# Shaping a minibinder against Brachionus ferritin

The target is ferritin from Brachionus: MASMNQSAEELLGQLVNHLMSLEHKCKSMASYFRNNYQEKYGIADFYAWCAQDLDKCVEHVTDYMKKSGTQVQLKEIERPFTEIYGEPIESLEYILKEDKCLSHLMHDIHEWANAKGDTGLKDFMHNEMIGPMSAWNEQIAEMIEKLHKANATQNLNELDKTFKSEISLIKQLREKKLI

The starting minibinder is: MRRSVEELIRAFRRSGSYAEALAIIIQGADKERLSREELRRVYEEMKSGPFYEVYYEDFEEEFERAEEILSE

The predicted pose of the binder on its target:
Amino acid sequence: MASMNQSAEELLGQLVNHLMSLEHKCKSMASYFRNNYQEKYGIADFYAWCAQDLDKCVEHVTDYMKKSGTQVQLKEIERPFTEIYGEPIESLEYILKEDKCLSHLMHDIHEWANAKGDTGLKDFMHNEMIGPMSAWNEQIAEMIEKLHKANATQNLNELDKTFKSEISLIKQLREKKLI
Amino acid sequence: MRRSVEELIRAFRRSGSYAEALAIIIQGADKERLSREELRRVYEEMKSGPFYEVYYEDFEEEFERAEEILSE
Repeated sequence: MASMNQSAEELLGQLVNHLMSLEHKCKSMASYFRNNYQEKYGIADFYAWCAQDLDKCVEHVTDYMKKSGTQVQLKEIERPFTEIYGEPIESLEYILKEDKCLSHLMHDIHEWANAKGDTGLKDFMHNEMIGPMSAWNEQIAEMIEKLHKANATQNLNELDKTFKSEISLIKQLREKKLI
Repeated sequence: MRRSVEELIRAFRRSGSYAEALAIIIQGADKERLSREELRRVYEEMKSGPFYEVYYEDFEEEFERAEEILSE
């Protein structure tokens, strides 16, 4: 961002906007893969689930803002520029890059809070956002690695099984708050 | 309906999504009929961000493609 000083309201607003934008992208991905792949690999349903999970993340951040006395700014949600997501593995690699952008913003907010002596926001970002996001990113990266190995066998049944088992695993870990 | 480069830059400032900004540069001439100068404005906005160097590492192929497009 530019060298101007920012406020907690501005930074948390950017985080909410990023999460909502990613939610819209996941809904777009779900529709794209449902139209082009139907039930294959479980990928369309996975992105629909991701959108629901992101909505919960938005709620988590806005709840923190309300409890801390930070004003919740309502901004227009821009539709995604990207409308074509390629093959299922390519789409997962794309979403991991978006997740890394989100992680960079979370670290920026954490560093800002540390510099300002806002320990409440610092602890919220560290424990509730950055930690889970880092674990999520590691799990998605591992999933992609396993999918590449399965894809290299040129065995379509093995690839489908790997997609479904990895999707099931990451959903279970997330729902149990282990990531 | 086409979005202006101003709307796209505003969206980038609000979301911080470098993946979307790079997609704009790589595909924007075709999808939104953006000029090379408008694409450069998007690139300059990314360069002014605090995480530009880190994002370059994460998105190296996309940045190289974008730079190639802007140098033409």

Every structure and binding outcome below comes from computation rather than experiment.

## The binder's first helix and nearby contacts

In the A11V, R14P, S15G and G16V variant, predicted recognition of the target is poorer than for the starting design, which is the reference (the best design so far). In the binder's first helix, A11 rests against target E78, R14 forms a salt bridge with that glutamate, and the S15 backbone hydrogen-bonds to target H18. Proline removes the charge, and both proline and glycine tend to destabilize helices. Either effect may matter, but the variant cannot be placed reliably.

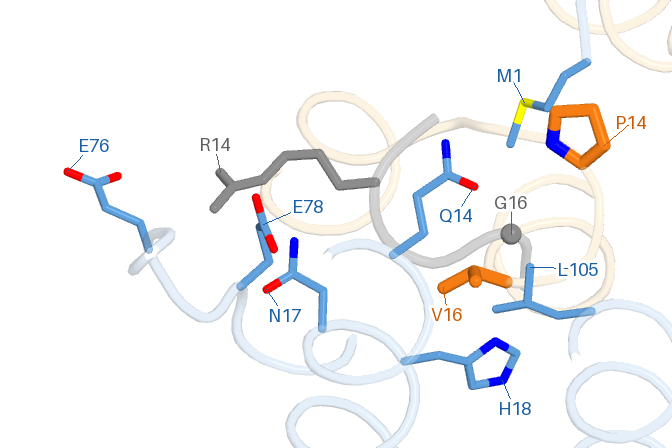
R14P and G16V, laid onto the reference pose near target H18, E76 and E78, with old side chains gray, new ones orange and target residues blue. Throughout, dashed lines are the polar contacts of just the one model drawn; the description keeps to bonds found in a majority of the models.

Per the model, binding after A23N, I24Y and F59D moves downward relative to the reference. Binder A23 and I24, in the second helix, touch target F81, while the binder's loop residue F59 lies against target K97 and C101. The new contacts are uncertain, but all three swaps add polar groups where nonpolar ones provide the packing.

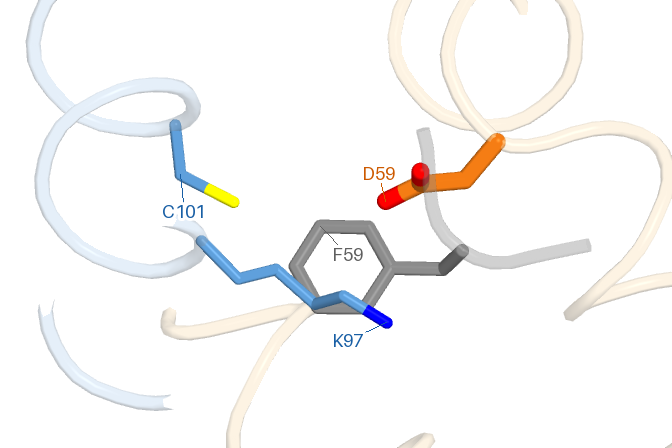
F59D beside target K97 and C101.

With S15D, Y18A, A19G and P50G included, the binder is expected to underperform the reference. Binder A19 touches target E98 and binder P50 touches target M1, whereas binder Y18 has no consistent partner. No dependable arrangement emerges. Trimming side chains and adding glycines may loosen the binder itself.

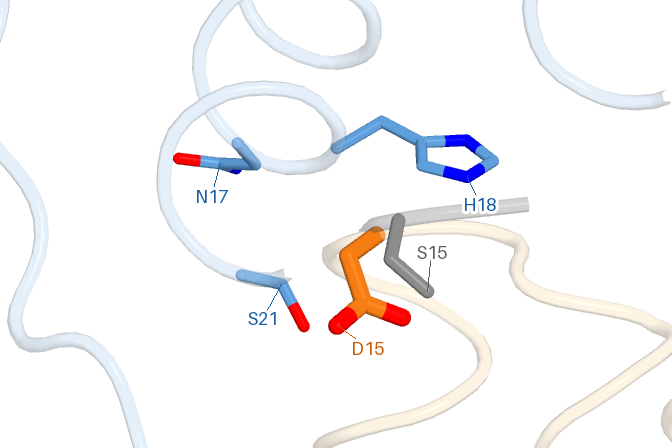
S15D near target N17, H18 and S21.

## The target helix from K97 to D108

Predicted binding strength for the M1F, G49A and Y55S variant seems lower than for the reference. The binder's M1 bonds to target R79 through backbone, and its G49 has no stable contact. Binder Y55, in the fourth helix, lies against target C101 and H104 and hydrogen-bonds to the C101 backbone. Serine is probably too short to do the same, though the new geometry is unresolved.

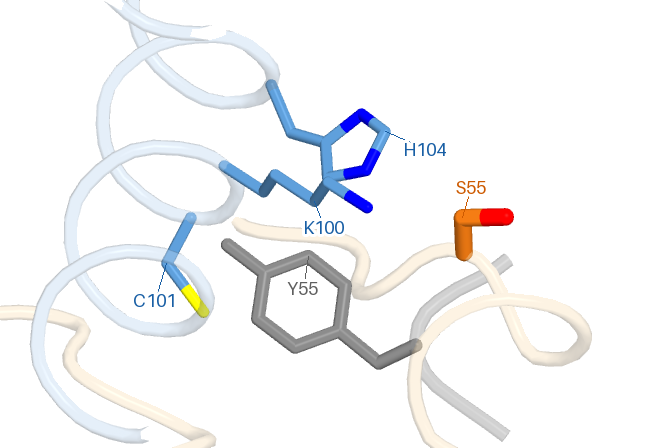
Y55S facing target K100, C101 and H104.

With F51K, D58Q and E62D, modelled binding improves, and this variant becomes the reference. Binder F51, in a loop, only leans on target D108, whereas lysine forms a salt bridge with it. Binder Q58 keeps the hydrogen bond to target H104 and adds packing against K100 and H104 there. The shorter binder D62 retains the salt bridge to target K97. Better charge matching plausibly helps, even though binder E20 loses some contacts, but no swap can be credited alone.

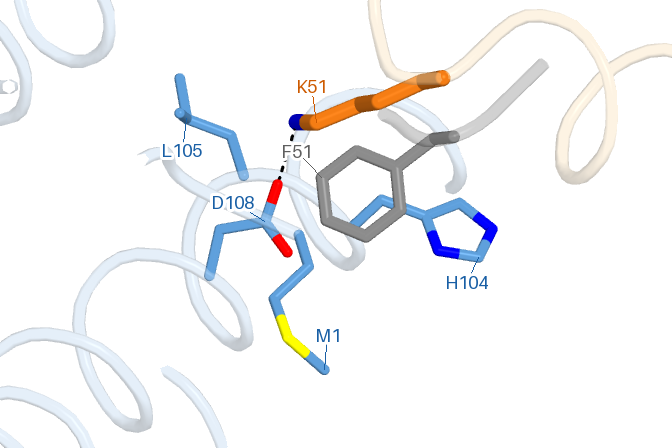
F51K among target H104, L105 and D108.

For Q27E, Q58D and D62E, computed binding to the target is much lower. Two swaps restore starting residues opposite target H104 and K97. The other alters binder Q27, which hydrogen-bonds to the backbone of target I84, and glutamate cannot donate such a bond as glutamine can. That may contribute, but there is no trustworthy structure to check.

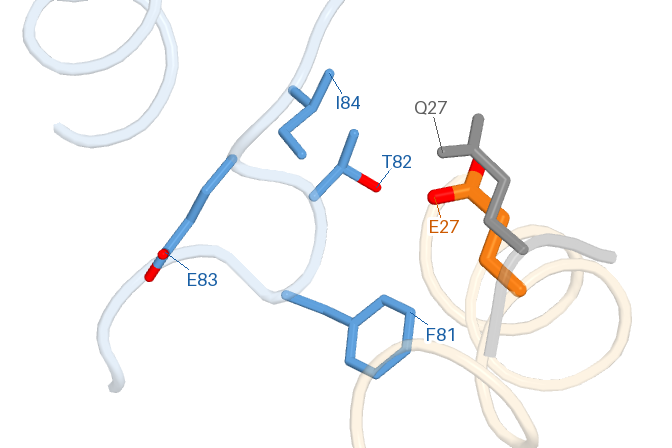
Q27E beside target F81, T82, E83 and I84.

In the R14A, K31P, Y55F and F59Y variant, predicted recognition is far poorer. Alanine cannot reproduce the salt bridges from binder R14 to target E76 and E78. Binder K31 contacts target E83, and proline there risks distorting the second helix. Opposite target C101, the binder loses a hydroxyl at 55 and gains one at 59. With the placement uncertain, these possible causes stay entangled.

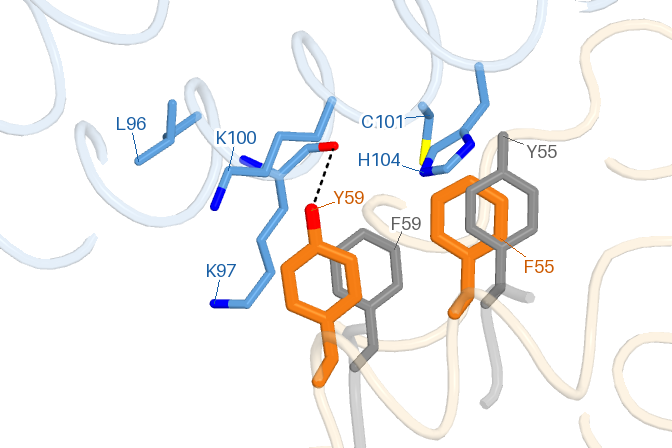
F59Y and Y55F along target K97, K100, C101 and H104.

## Charges around target K25 and E78

Per the model, binding after E20I, F59E and D62E moves sharply downward from the reference. Binder E20, in the second helix, pairs with target K25, which isoleucine cannot do. F59E puts a charge where a ring covers target K97, K100 and C101, and D62E lengthens the acid facing K97. The first two look costly, although the model settles on no clear complex.

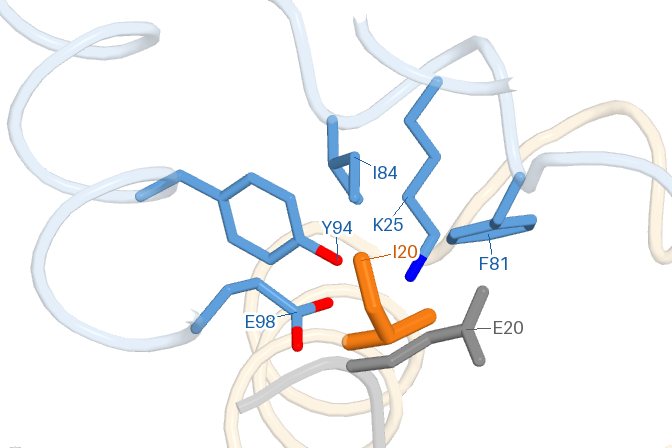
E20I, laid onto the reference pose near target K25, F81 and Y94.

With R14G, E20G, Q27E and K31R included, the binder is predicted to fall short of the reference. Binder G14 makes a backbone hydrogen bond to target N17, but the salt bridges to target E76 and E78 disappear, as does the one from position 20 to target K25. Binder E27 only grazes the target, and R31 rests on target I84 where lysine bonds to the target E83 backbone. New packing against target H18 and F81 apparently does not repay these polar losses.

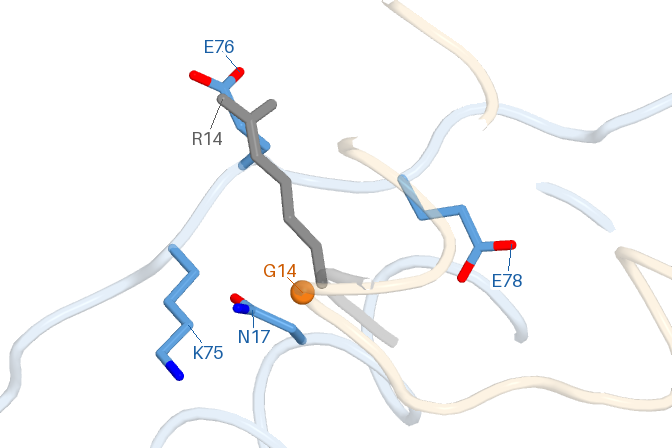
R14G near target N17, K75, E76 and E78.

Computed binding strength for the R3Y, E7Y, R14W and I24M variant seems far lower than for the reference. Binder R3 hydrogen-bonds to the backbone of target R79 and P80, binder E7 skims target E78, and binder I24 meets target F81. Replacing R3 and R14 with bulky neutral rings probably sacrifices their polar contacts, though where the rings settle is unknown.

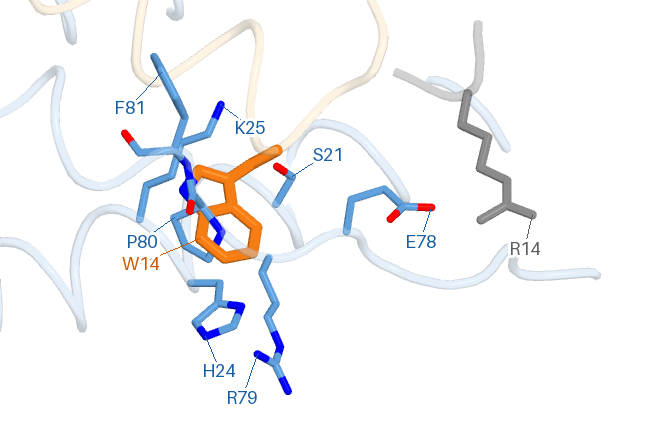
R14W, laid onto the reference pose with target S21, K25, E78 and F81.

## The target loop from F81 to Y85 and its surroundings

With A23R, predicted binding improves, and the swap is carried into the reference. Alanine at this second-helix position touches only target I84. Arginine hydrogen-bonds to the backbone of target T82 and I84 and lies against target Y85 and Y94. A long side chain tipped with hydrogen-bond donors seems well suited to exposed loop backbone flanked by aromatic rings. The gain belongs to this single swap, though part may come through a shift in pose that brings binder A11 and F12 against target F81.

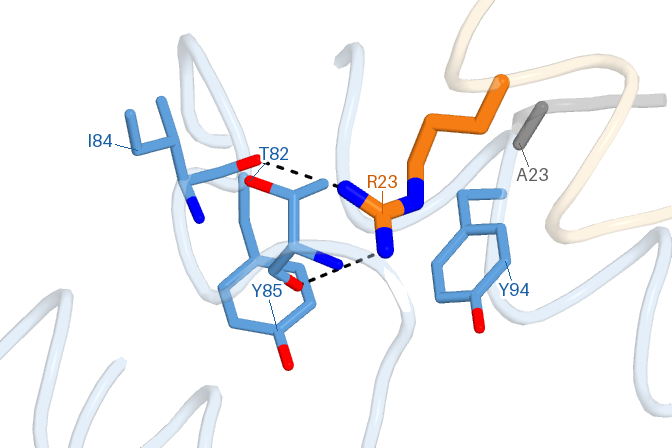
A23R with target T82, I84, Y85 and Y94.

For F12L, E20Y and F59Y, modelled binding is much lower. Binder F12 touches target F81, while binder E20 both pairs with target K25 and bonds to the F81 backbone. Tyrosine at 20 removes the charge and may crowd this space, and at 59 it adds a hydroxyl near target C101. No reliable fit is found.

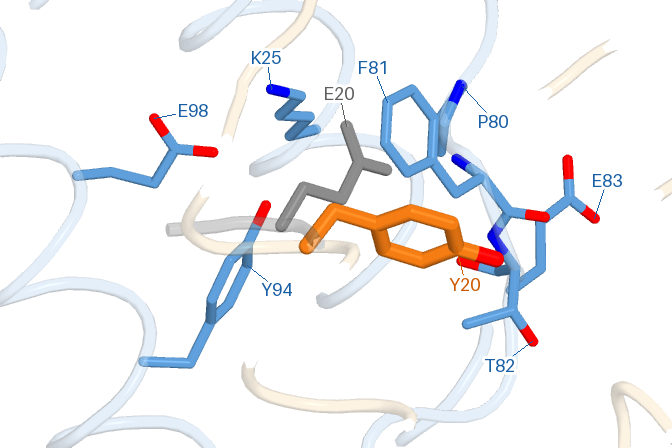
E20Y, laid onto the reference pose among target K25, P80, F81 and Y94.

In the F12Y, A19R, E20A and K51E variant, recognition is predicted to be far poorer. Binder F12 gains a hydroxyl near target F81, and the small binder A19, tucked against target K97 and E98, becomes bulky. E20A removes the partner of target K25, and K51E sets an acid opposite target D108. Mismatched charge and crowding are reasonable suspects, but the arrangement is too uncertain to tell.

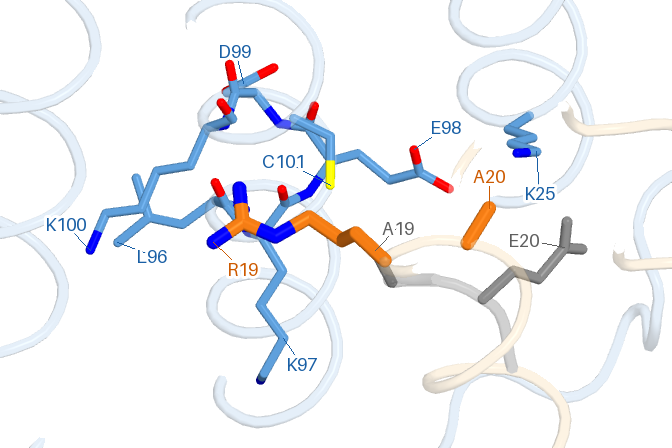
E20A and A19R, laid onto the reference pose near target K25, K97 and E98.

Per the model, binding after L8M, S15T, Q27V and E32L moves strongly upward, and all four swaps enter the reference. Binder M8 lies against target F81, as leucine does. Where binder S15 touches target E78, T15 nestles against target N17 and H18, with a backbone hydrogen bond to H18. Binder Q27 and E32 make little or no contact, whereas V27 and L32 both press on target T82. Nonpolar packing in place of idle polar groups may explain the gain, but the pose also shifts and the swaps are not tested separately.

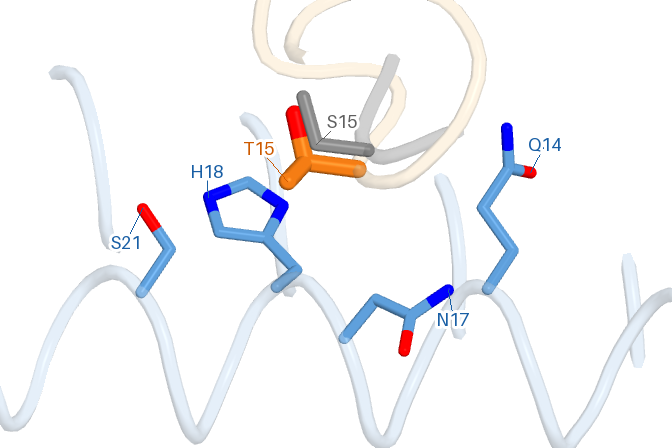
S15T near target Q14, N17 and H18, with the old binder laid onto the new pose.

With E20Q, R23H, Q58H and F59Y included, the binder is expected to underperform the reference by a wide margin. Glutamine at 20 cannot form the salt bridge to target K25, and histidine probably lacks the reach of binder R23 toward target T82 and I84. The other swaps alter the hydrogen-bond partner of target H104 and the ring over target C101. The new contacts cannot be assigned with confidence.

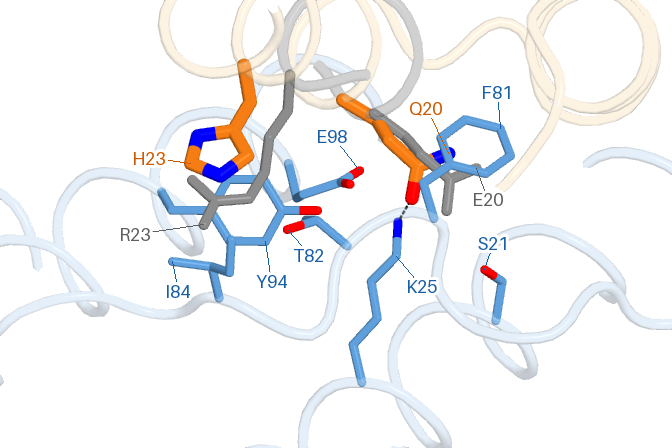
E20Q and R23H among target K25, T82, I84 and Y94.

## The interface as a whole

The best design carries L8M, S15T, A23R, Q27V, E32L, F51K, D58Q and E62D. Its interface is confidently modelled, and it is predicted to bind far better than the start.

Its sequence is: MRRSVEEMIRAFRRTGSYAEALRIIIVGADKLRLSREELRRVYEEMKSGPKYEVYYEQFEEDFERAEEILSE

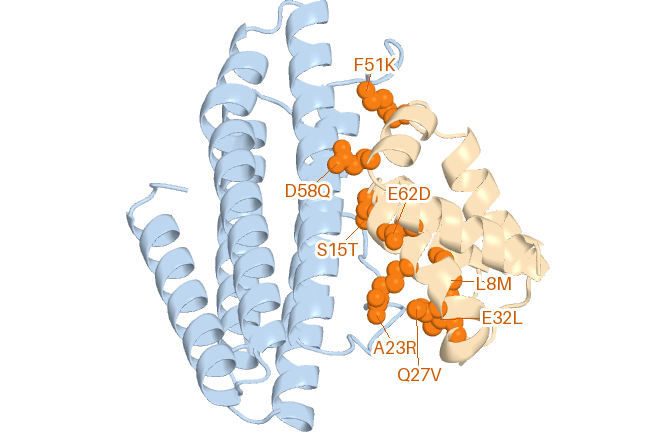
The final complex, with the target pale blue, the binder pale orange and side chains that differ from the start as orange spheres.

Around the target's F81 and T82, the predictions favor nonpolar side chains at binder positions 8, 11, 24, 27 and 32, with an arginine at 23 reaching the loop backbone. That arginine is the only swap tested alone, so the other preferences are inferences. Binder R3 and R14 also hold target backbone, and threonine at 15 fits against target N17 and H18.

Along the target's helices, the predictions favor complementary charges: binder E20 for target K25, binder K51 for target D108, and binder D62 for target K97. They also favor a small residue at binder position 19, binder Y55 and F59 over target C101, and glutamine at 58 for target H104.

The changes to avoid are removing the acid at binder position 20, replacing R14, placing glutamate at 27, exchanging F59 for an acid or tyrosine, and putting proline or glycine into the binder's helices. Each appears only in variants predicted to bind worse, though always alongside other swaps.